Fitting a minibinder to a bacterial Panacea domain

How can a binder cover exposed leucine, isoleucine and phenylalanine side chains while accommodating the aspartates and lysines beside them? That is the problem posed by a mostly helical site on the target, a bacterial antitoxin SocA-like Panacea domain-containing protein.

Target sequence: MLKRLDAILKLIKKIGDSVGKTFIQKGIYILQEGLKEDLGYSFKLYIYGPYSNDLASDIDTLQDIGFIKVDYDPGGYGYLIGITQKGRKFLNDKSIENSVPMEKIDKIISLLEGGGVKKMELLGTLLYFSKLSNKDKEIKELVNYVKPHFSEKDIESGLDLLKKEEIVK

Starting binder, 77 residues: MIFFDKPDKKFMKKYKKKSIKQFKKSLKIILELFEELYEMKKDGKISDEEFEEILELLISALLLLLKIAYERIFKAR

In silico complex, binder last:
């Protein structure tokens, strides 16, 4: 349990107040399934990529206990999530500091290469299908079929990035 | 997207049921955090000062959770 909360809070702290719940879902998916940090979440593929109901519930708990704040942004992306001072205090205690290596959180951010929510969606979807098939052609075709708004070029460079970073074989 | 023009009795019953379910999950998490804190202190992994700081944080978290649960479950119409 501490490891789950540590992972979520570290990801939110690193990104800042500019992202919503969907981004957190994809970031934690890549952490668990791509970078092999065992958090015990079960993910299913939904229209916006991998999603876990247990992770959504843990995010709600973090809000309810005052470790994160969730604000509605009527001008844009729905909900904006940020870490609170209580959340920062929880992360800074020695007892939980080593649950998830910060280098893995940094790796997730580096994979975006300056992109945003759409890049995270693409990488999460590619990773999901790479666990169902080891054939690059099949993976790319599946991503193109379920996510037609991504170009073939974006899909290919995303898969190449995940291979370069040794997240996909 | 959440929309509710007029909450009715059936909707409010479902809302309270969902709120109780979420409260139970959140309470379980807080109790597990207290248990992990106890084990860390018992194993000598944290100092008395660290234990008191984390304990105060968890008590504050529990009180906020209880306040929010009371508002959602008992004060909701």
């Amino acid at each position: 349990m501490l490891k789950r909360l540590d992972a979520i809070l570290k990801l939110i702290k690193k990104i800042g107040d500019s992202v919503g719940k969907t981004f957190i879902q994809k970031g934690i998916y890549i952490l668990q399934e791509g970078l092999k940090e065992d958090l015990g979440y079960s993910f299913k593929l939904y229209i916006y990529g991998p999603y876990s109901n247990d992770l959504a519930s843990d995010i709600d708990t973090l809000q309810d206990i005052g470790f994160i704040k969730v604000d509605y942004d009527p001008g844009g992306y729905g909900y904006l999530i940020g870490i609170t001072q209580k959340g920062r205090k929880f992360l800074n205690d020695k007892s939980i500091e080593n649950s998830v290596p910060m280098e893995k959180i940094d790796k997730i951010i580096s994979l975006l290469e300056g992109g945003g929510v759409k890049k995270m969606e693409l990488l999460g979807t590619l990773l999901y299908f790479s666990k169902l098939s080891n054939k690059d052609k099949e993976i790319k075709e599946l991503v193109n079929y379920v996510k037609p708004h991504f170009s073939e070029k974006d899909i290919e460079s995303g898969l190449d990035l995940l291979k370069k970073e040794e997240i996909v074989k | 997207m959440i929309f509710f023009d007029k909450p009715d009795k059936k909707f409010m019953k479902k809302y309270k049921k969902k709120s109780i379910k979420q409260f139970k999950k959140s309470l379980k998490i807080i109790l597990e955090l207290f248990e992990e804190l106890y084990e860390m202190k018992k194993d000598g992994k944290i100092s008395d000062e660290e234990f008191e700081e984390i304990l105060e944080l968890l008590i504050s978290a529990l009180l906020l959770l209880l306040k929010i649960a009371y508002e959602r479950i008992f004060k909701a119409r």

All structures and binding outcomes here are computed predictions, not measurements. Each mutant is built from and compared with the template, the best design so far. Mutations are always in the binder, and the partners they touch belong to the target.

Q: Binder Glu32 touches target Met1, Leu33 meets Leu2 and Phe90, Glu50 grazes Lys94, and Leu57 lies against Phe67, Lys86 and Phe90. What do Glu32Asn, Leu33Val, Glu50Asp and Leu57Phe do together?

A: Predicted binding is weaker, and no reliable pose emerges. Reshaping both leucines may spoil the nonpolar fit, but no mutation can be singled out.

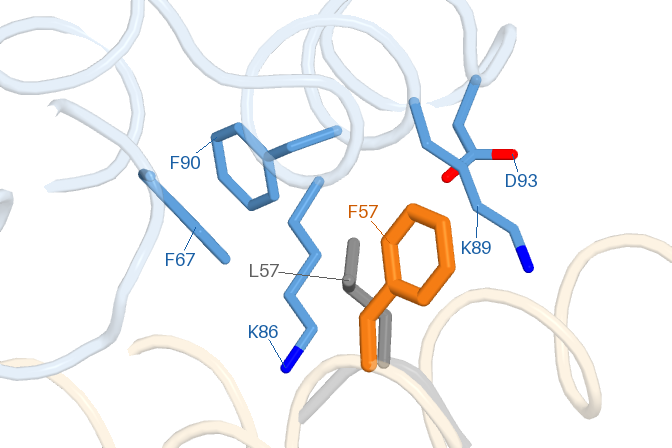
Leu57Phe near target Phe67, Lys86 and Phe90, with the old side chain gray, the new one orange and target residues blue. Throughout, dashed lines are the polar contacts of just the one model drawn; the text follows the consensus of the predictions, so the two can differ.

Q: What about Leu57Ile alone, at that contact with target Phe67, Lys86 and Phe90?

A: It is predicted to strengthen binding and joins the template. Isoleucine keeps both phenylalanines and trades Lys86 for Lys89, so its branching probably suits this surface better.

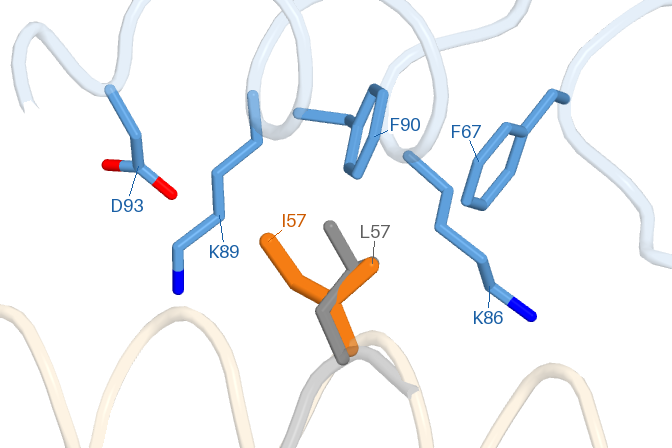
Leu57Ile among target Phe67, Lys86, Lys89 and Phe90.

Q: Ser26, in the binder's first helix, hydrogen bonds to target Thr61. How does Ser26Asn fare?

A: It comes out behind in the prediction. Asparagine keeps that bond and adds another to Asp64, so the contacts do not explain the loss.

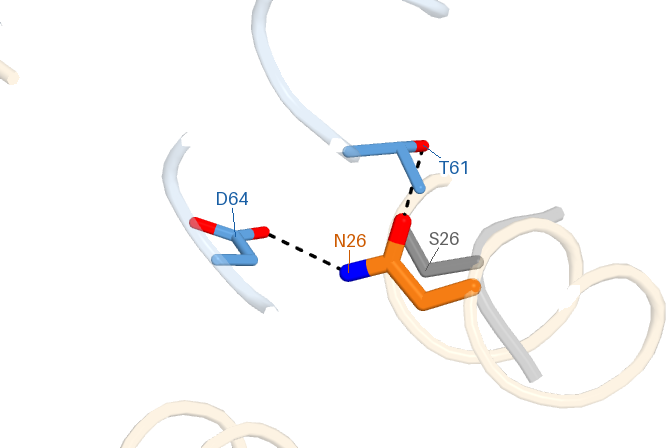
Ser26Asn beside target Thr61 and Asp64.

Q: Arg72, in the second helix, forms a salt bridge with target Asp64. What follows from Arg72Lys?

A: The mutant is inferior by the score. The bridge survives, but arginine's broader charged group may engage the carboxylate better.

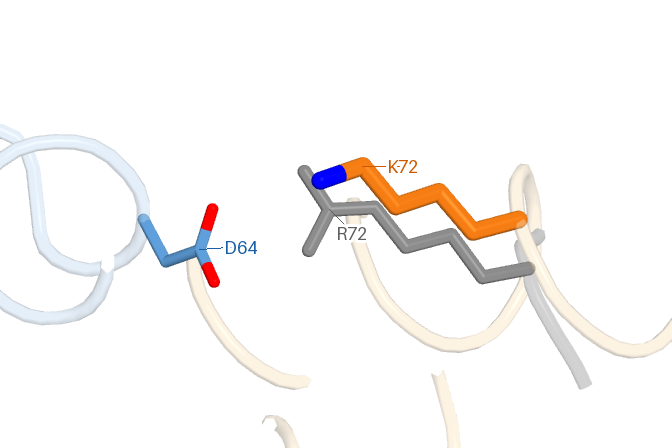
Arg72Lys beside target Asp64.

Q: Ser26 bonds to target Thr61, Ile30 rests on Ile65, Ser60 bonds to Lys86, and Ile68 touches Asp64. What happens with Ser26Asn, Ile30Met, Ser60Asp and Ile68Thr?

A: Predicted binding is stronger, and all four are carried forward. Asn26 bonds to Thr61 and Asp64, while the other three make little contact. Binder Lys25 and Glu36 gain packing, and Gln22 loses its hydrogen bonds. Since Ser26Asn alone is unfavorable, the gain presumably depends on its companions.

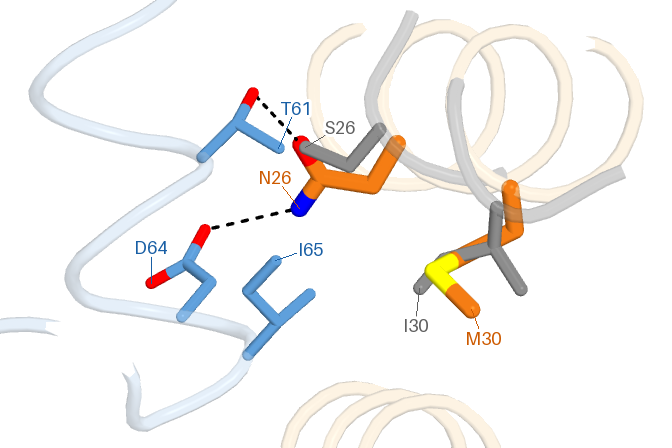
Ser26Asn and Ile30Met near target Thr61, Asp64 and Ile65.

Q: With Asn26 now bonded to target Thr61 and Asp64, what does Asn26Gly do?

A: It is predicted to weaken binding. Glycine loses those bonds, only brushes Thr61, and may also loosen the helix.

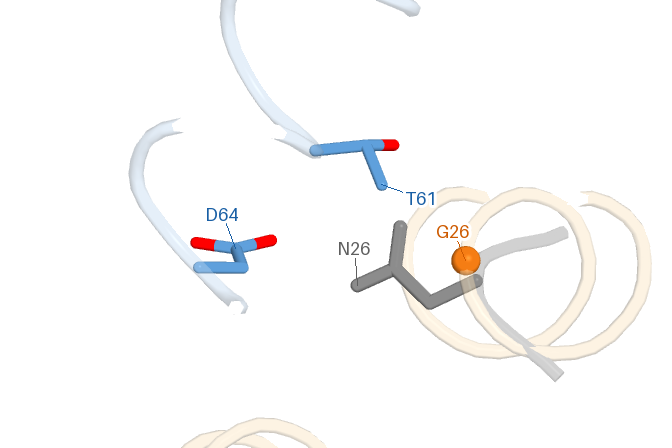
Asn26Gly beside target Thr61 and Asp64.

Q: Ile29, in the first helix, sits against target Met1 and Thr61. How does Ile29Val compare?

A: Valine comes out ahead in the prediction and is kept. It retains both partners, while binder Glu32 gains contact with Met1 and binder Ile54 with Asp93. The smaller side chain may let the helices settle more snugly.

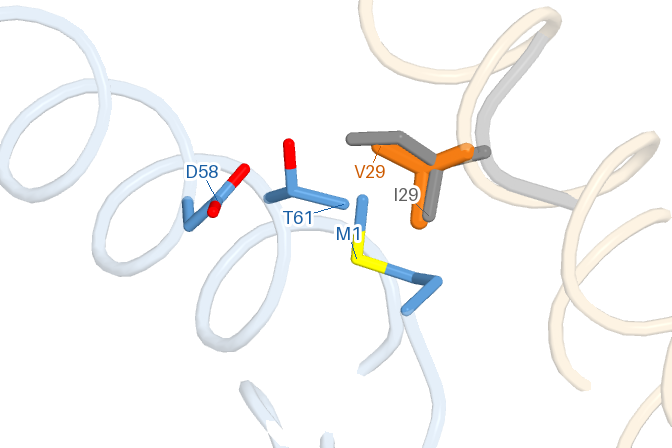
Ile29Val near target Met1, Asp58 and Thr61.

Q: One turn along, Leu33 now contacts target Met1, Leu2 and Leu5. What is the effect of Leu33Ala?

A: Predicted binding is weaker. Alanine scarcely reaches Met1 and Leu2, suggesting that this hydrophobic patch needs a longer side chain.

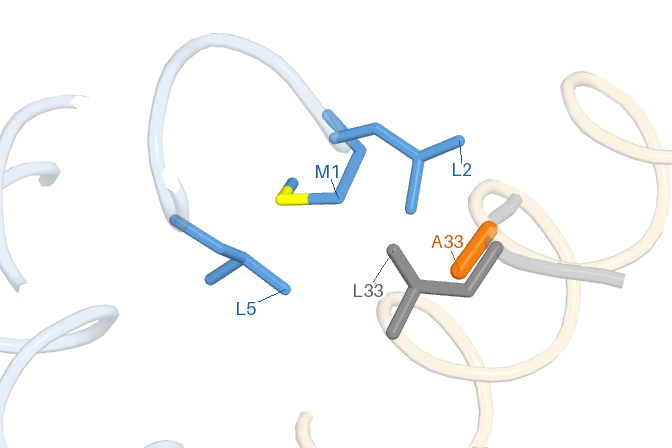
Leu33Ala facing target Met1, Leu2 and Leu5.

Q: Gln22 skims the target around Ser57, Asn26 bonds to Thr61 and Asp64, Glu36 bonds to the backbone of Met1 and Leu2, and Ile57 meets Phe67, Lys89 and Phe90. What of Gln22Lys, Asn26Leu, Glu36Trp and Ile57Gln?

A: The mutant is far inferior by the score and cannot be placed reliably. Removing hydrogen bonding groups while making a nonpolar contact polar is a plausible cause.

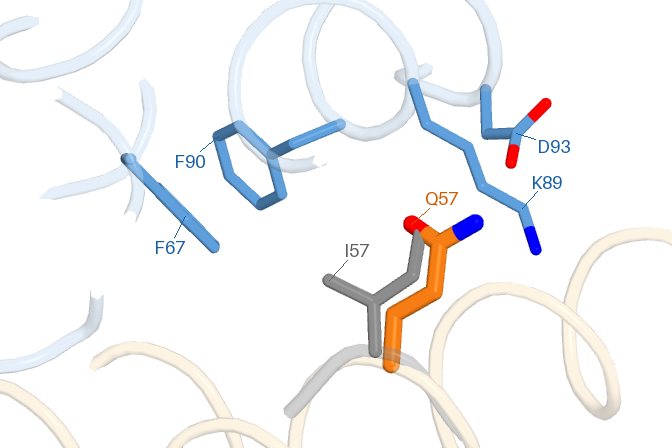
Ile57Gln near target Phe67, Lys89 and Phe90.

Q: Glu36 holds the backbone of target Met1 and Leu2, loop residue Lys45 pairs with Glu97, Ala61 touches Ile65, and Leu65 touches Asp64 and Ile65. How do Glu36Arg, Lys45Glu, Ala61Thr and Leu65Tyr fare?

A: They come out behind in the prediction. The binder shifts, Arg36 bonds to the backbone of Ile96 instead, and the Glu97 bridge disappears. New hydrogen bonds, including one from binder Thr61 to target Lys86, apparently fail to offset the lost bonds and packing.

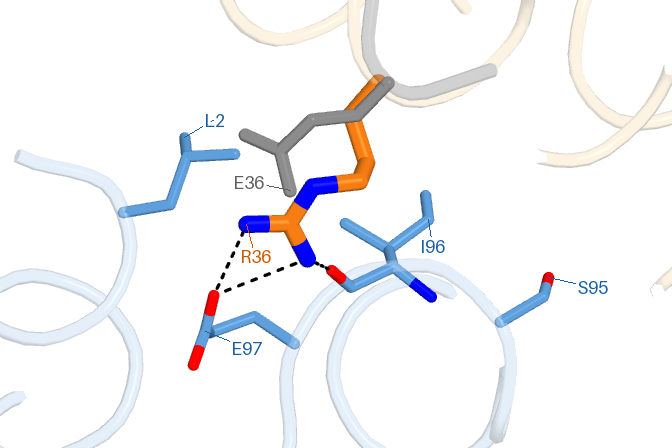
Glu36Arg near target Leu2, Ile96 and Glu97.

Q: Asn26 bonds to target Thr61 and Asp64, Val29 meets Met1 and Thr61, Lys45 pairs with Glu97, and Glu53 lies near the like charge of Asp93. What do Asn26Phe, Val29Tyr, Lys45Tyr and Glu53Asn bring?

A: Predicted binding is much weaker, with no dependable pose. Aromatic rings may crowd the first helix against the target, outweighing any relief of repulsion.

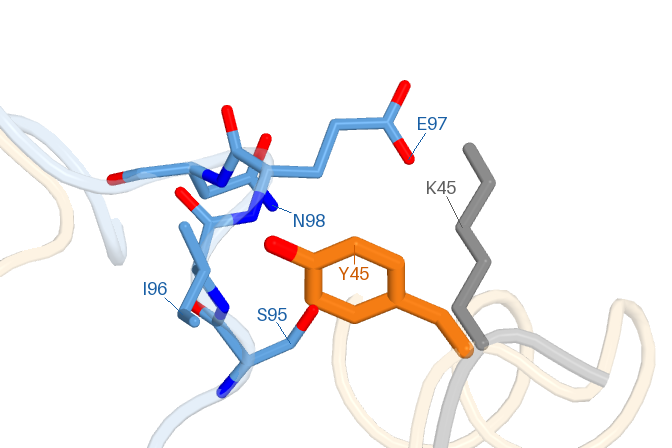
Lys45Tyr near target Ser95, Ile96, Glu97 and Asn98.

Q: Lys25 grazes target Ser57, Ile54 touches Asp93, and Ala61 and Leu64 both meet Ile65. What happens with Lys25Phe, Ile54His, Ala61Ile and Leu64Lys?

A: The mutant falls far behind in the prediction, and its placement is uncertain. Extra bulk and charge around Ile65 could be responsible.

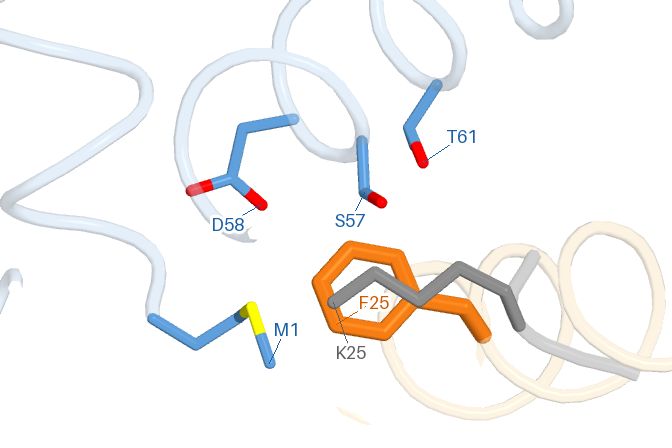
Lys25Phe near target Ser57, Asp58 and Thr61.

Q: Ile54, in the second helix, leans on target Asp93. What does Ile54Tyr do?

A: Predicted binding is about the same, and the template stays. Tyrosine meets Phe90 in place of Asp93, apparently an even exchange.

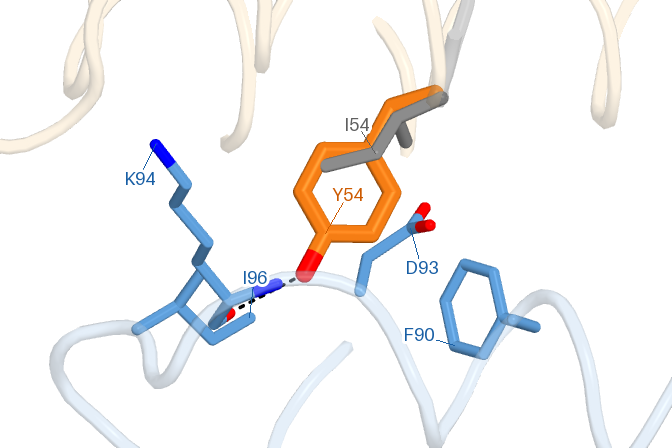
Ile54Tyr near target Phe90 and Asp93.

Q: How does Asn26Tyr compare with the asparagine bonded to target Thr61 and Asp64?

A: It is predicted to weaken binding greatly, leaving no trustworthy pose. The ring is probably too large here, which may also bear on the earlier mutant carrying phenylalanine at this position.

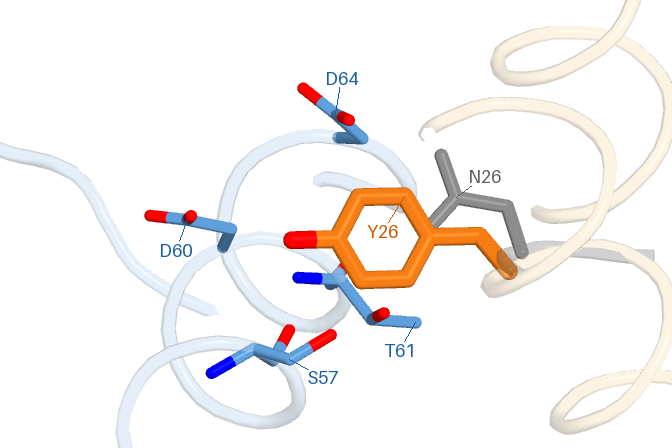
Asn26Tyr near target Ser57, Asp60, Thr61 and Asp64.

Q: Glu32 touches target Met1, Ile46 touches Ser95, Ile57 meets Phe67, Lys89 and Phe90, and Leu58 brushes Phe90. What follows from Glu32Met, Ile46Asn, Ile57Asp and Leu58Ile?

A: Predicted binding is far weaker. In a shifted pose, Asp57 forms a salt bridge with Lys89 but leaves both phenylalanines, and binder Leu33 loses Met1 and Leu5. New polar contacts seem a poor substitute for that packing.

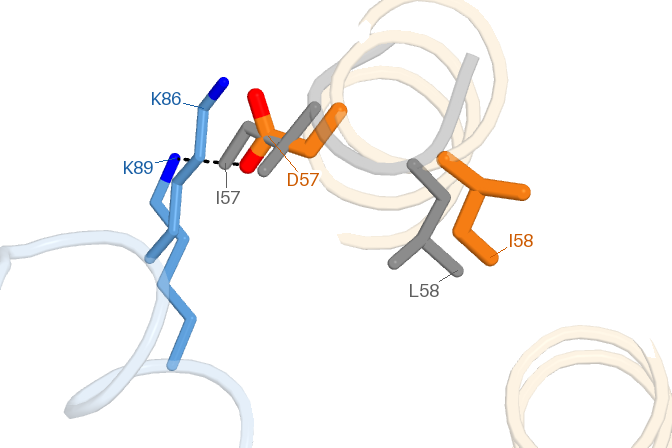
Ile57Asp and Leu58Ile near target Lys86 and Lys89.

Q: Binder Tyr38 and Ser47 make no lasting contact, Ile54 touches target Asp93, and Leu64 touches Ile65. What of Tyr38Phe, Ser47Asn, Ile54Leu and Leu64Thr?

A: This mutant is superior by the score and becomes the template. Leu54 reaches both Phe90 and Asp93. Thr64 keeps Ile65 and hydrogen bonds to Lys86, which also gains a salt bridge from binder Asp60. These gains likely outweigh packing lost elsewhere, though no mutation is isolated. Phe38 and Asn47 remain off the interface.

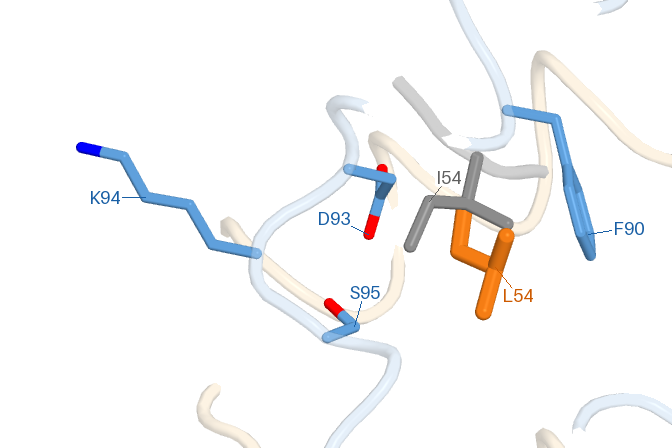
Ile54Leu near target Phe90 and Asp93.

Q: Val29 meets target Met1 and Thr61, Leu33 covers Met1, Leu2 and Leu5, Ile46 touches Ser95, and Asp60 pairs with Lys86. How do Val29His, Leu33Ile, Ile46His and Asp60Gln fare?

A: They are predicted to weaken binding. His29 adds a hydrogen bond to Thr61, and Ile33 and His46 keep the same partners. The cost may lie in the vanished Lys86 bridge and in binder Glu32 and Glu36 losing their packing against Met1.

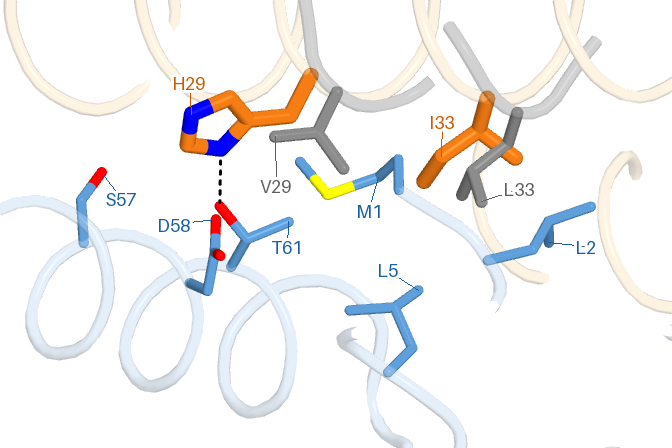
Val29His and Leu33Ile near target Met1, Leu2, Leu5 and Thr61.

The best design overall comes out far ahead of the start in the prediction, with a confidently modelled interface. It carries Ser26Asn, Ile29Val, Ile30Met, Tyr38Phe, Ser47Asn, Ile54Leu, Leu57Ile, Ser60Asp, Leu64Thr and Ile68Thr.

Final sequence: MIFFDKPDKKFMKKYKKKSIKQFKKNLKVMLELFEELFEMKKDGKINDEEFEELLEILIDALLTLLKTAYERIFKAR

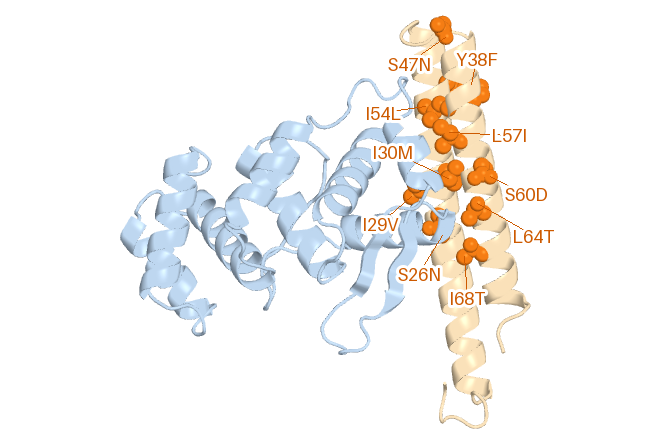
The final complex, with the target pale blue, the binder pale orange and side chains changed from the start as orange spheres.

The predictions favor a center of moderately sized aliphatic side chains: binder Val29 against target Met1 and Thr61, Leu33 against Met1, Leu2 and Leu5, and Leu54 and Ile57 against Phe90, with small Ala61 beside Ile65 and Phe67. Around it they favor matched polar groups: binder Glu36 on the backbone of the target's first residues, Asp60 and Thr64 on Lys86, Arg72 on Asp64, and, given its accompanying mutations, Asn26 on Thr61 and Asp64. They disfavor glycine or an aromatic ring at binder position 26, alanine at 33 and lysine at 72. Combined mutants also caution, less directly, against a polar residue at 57 or giving up the acids at 36 and 60.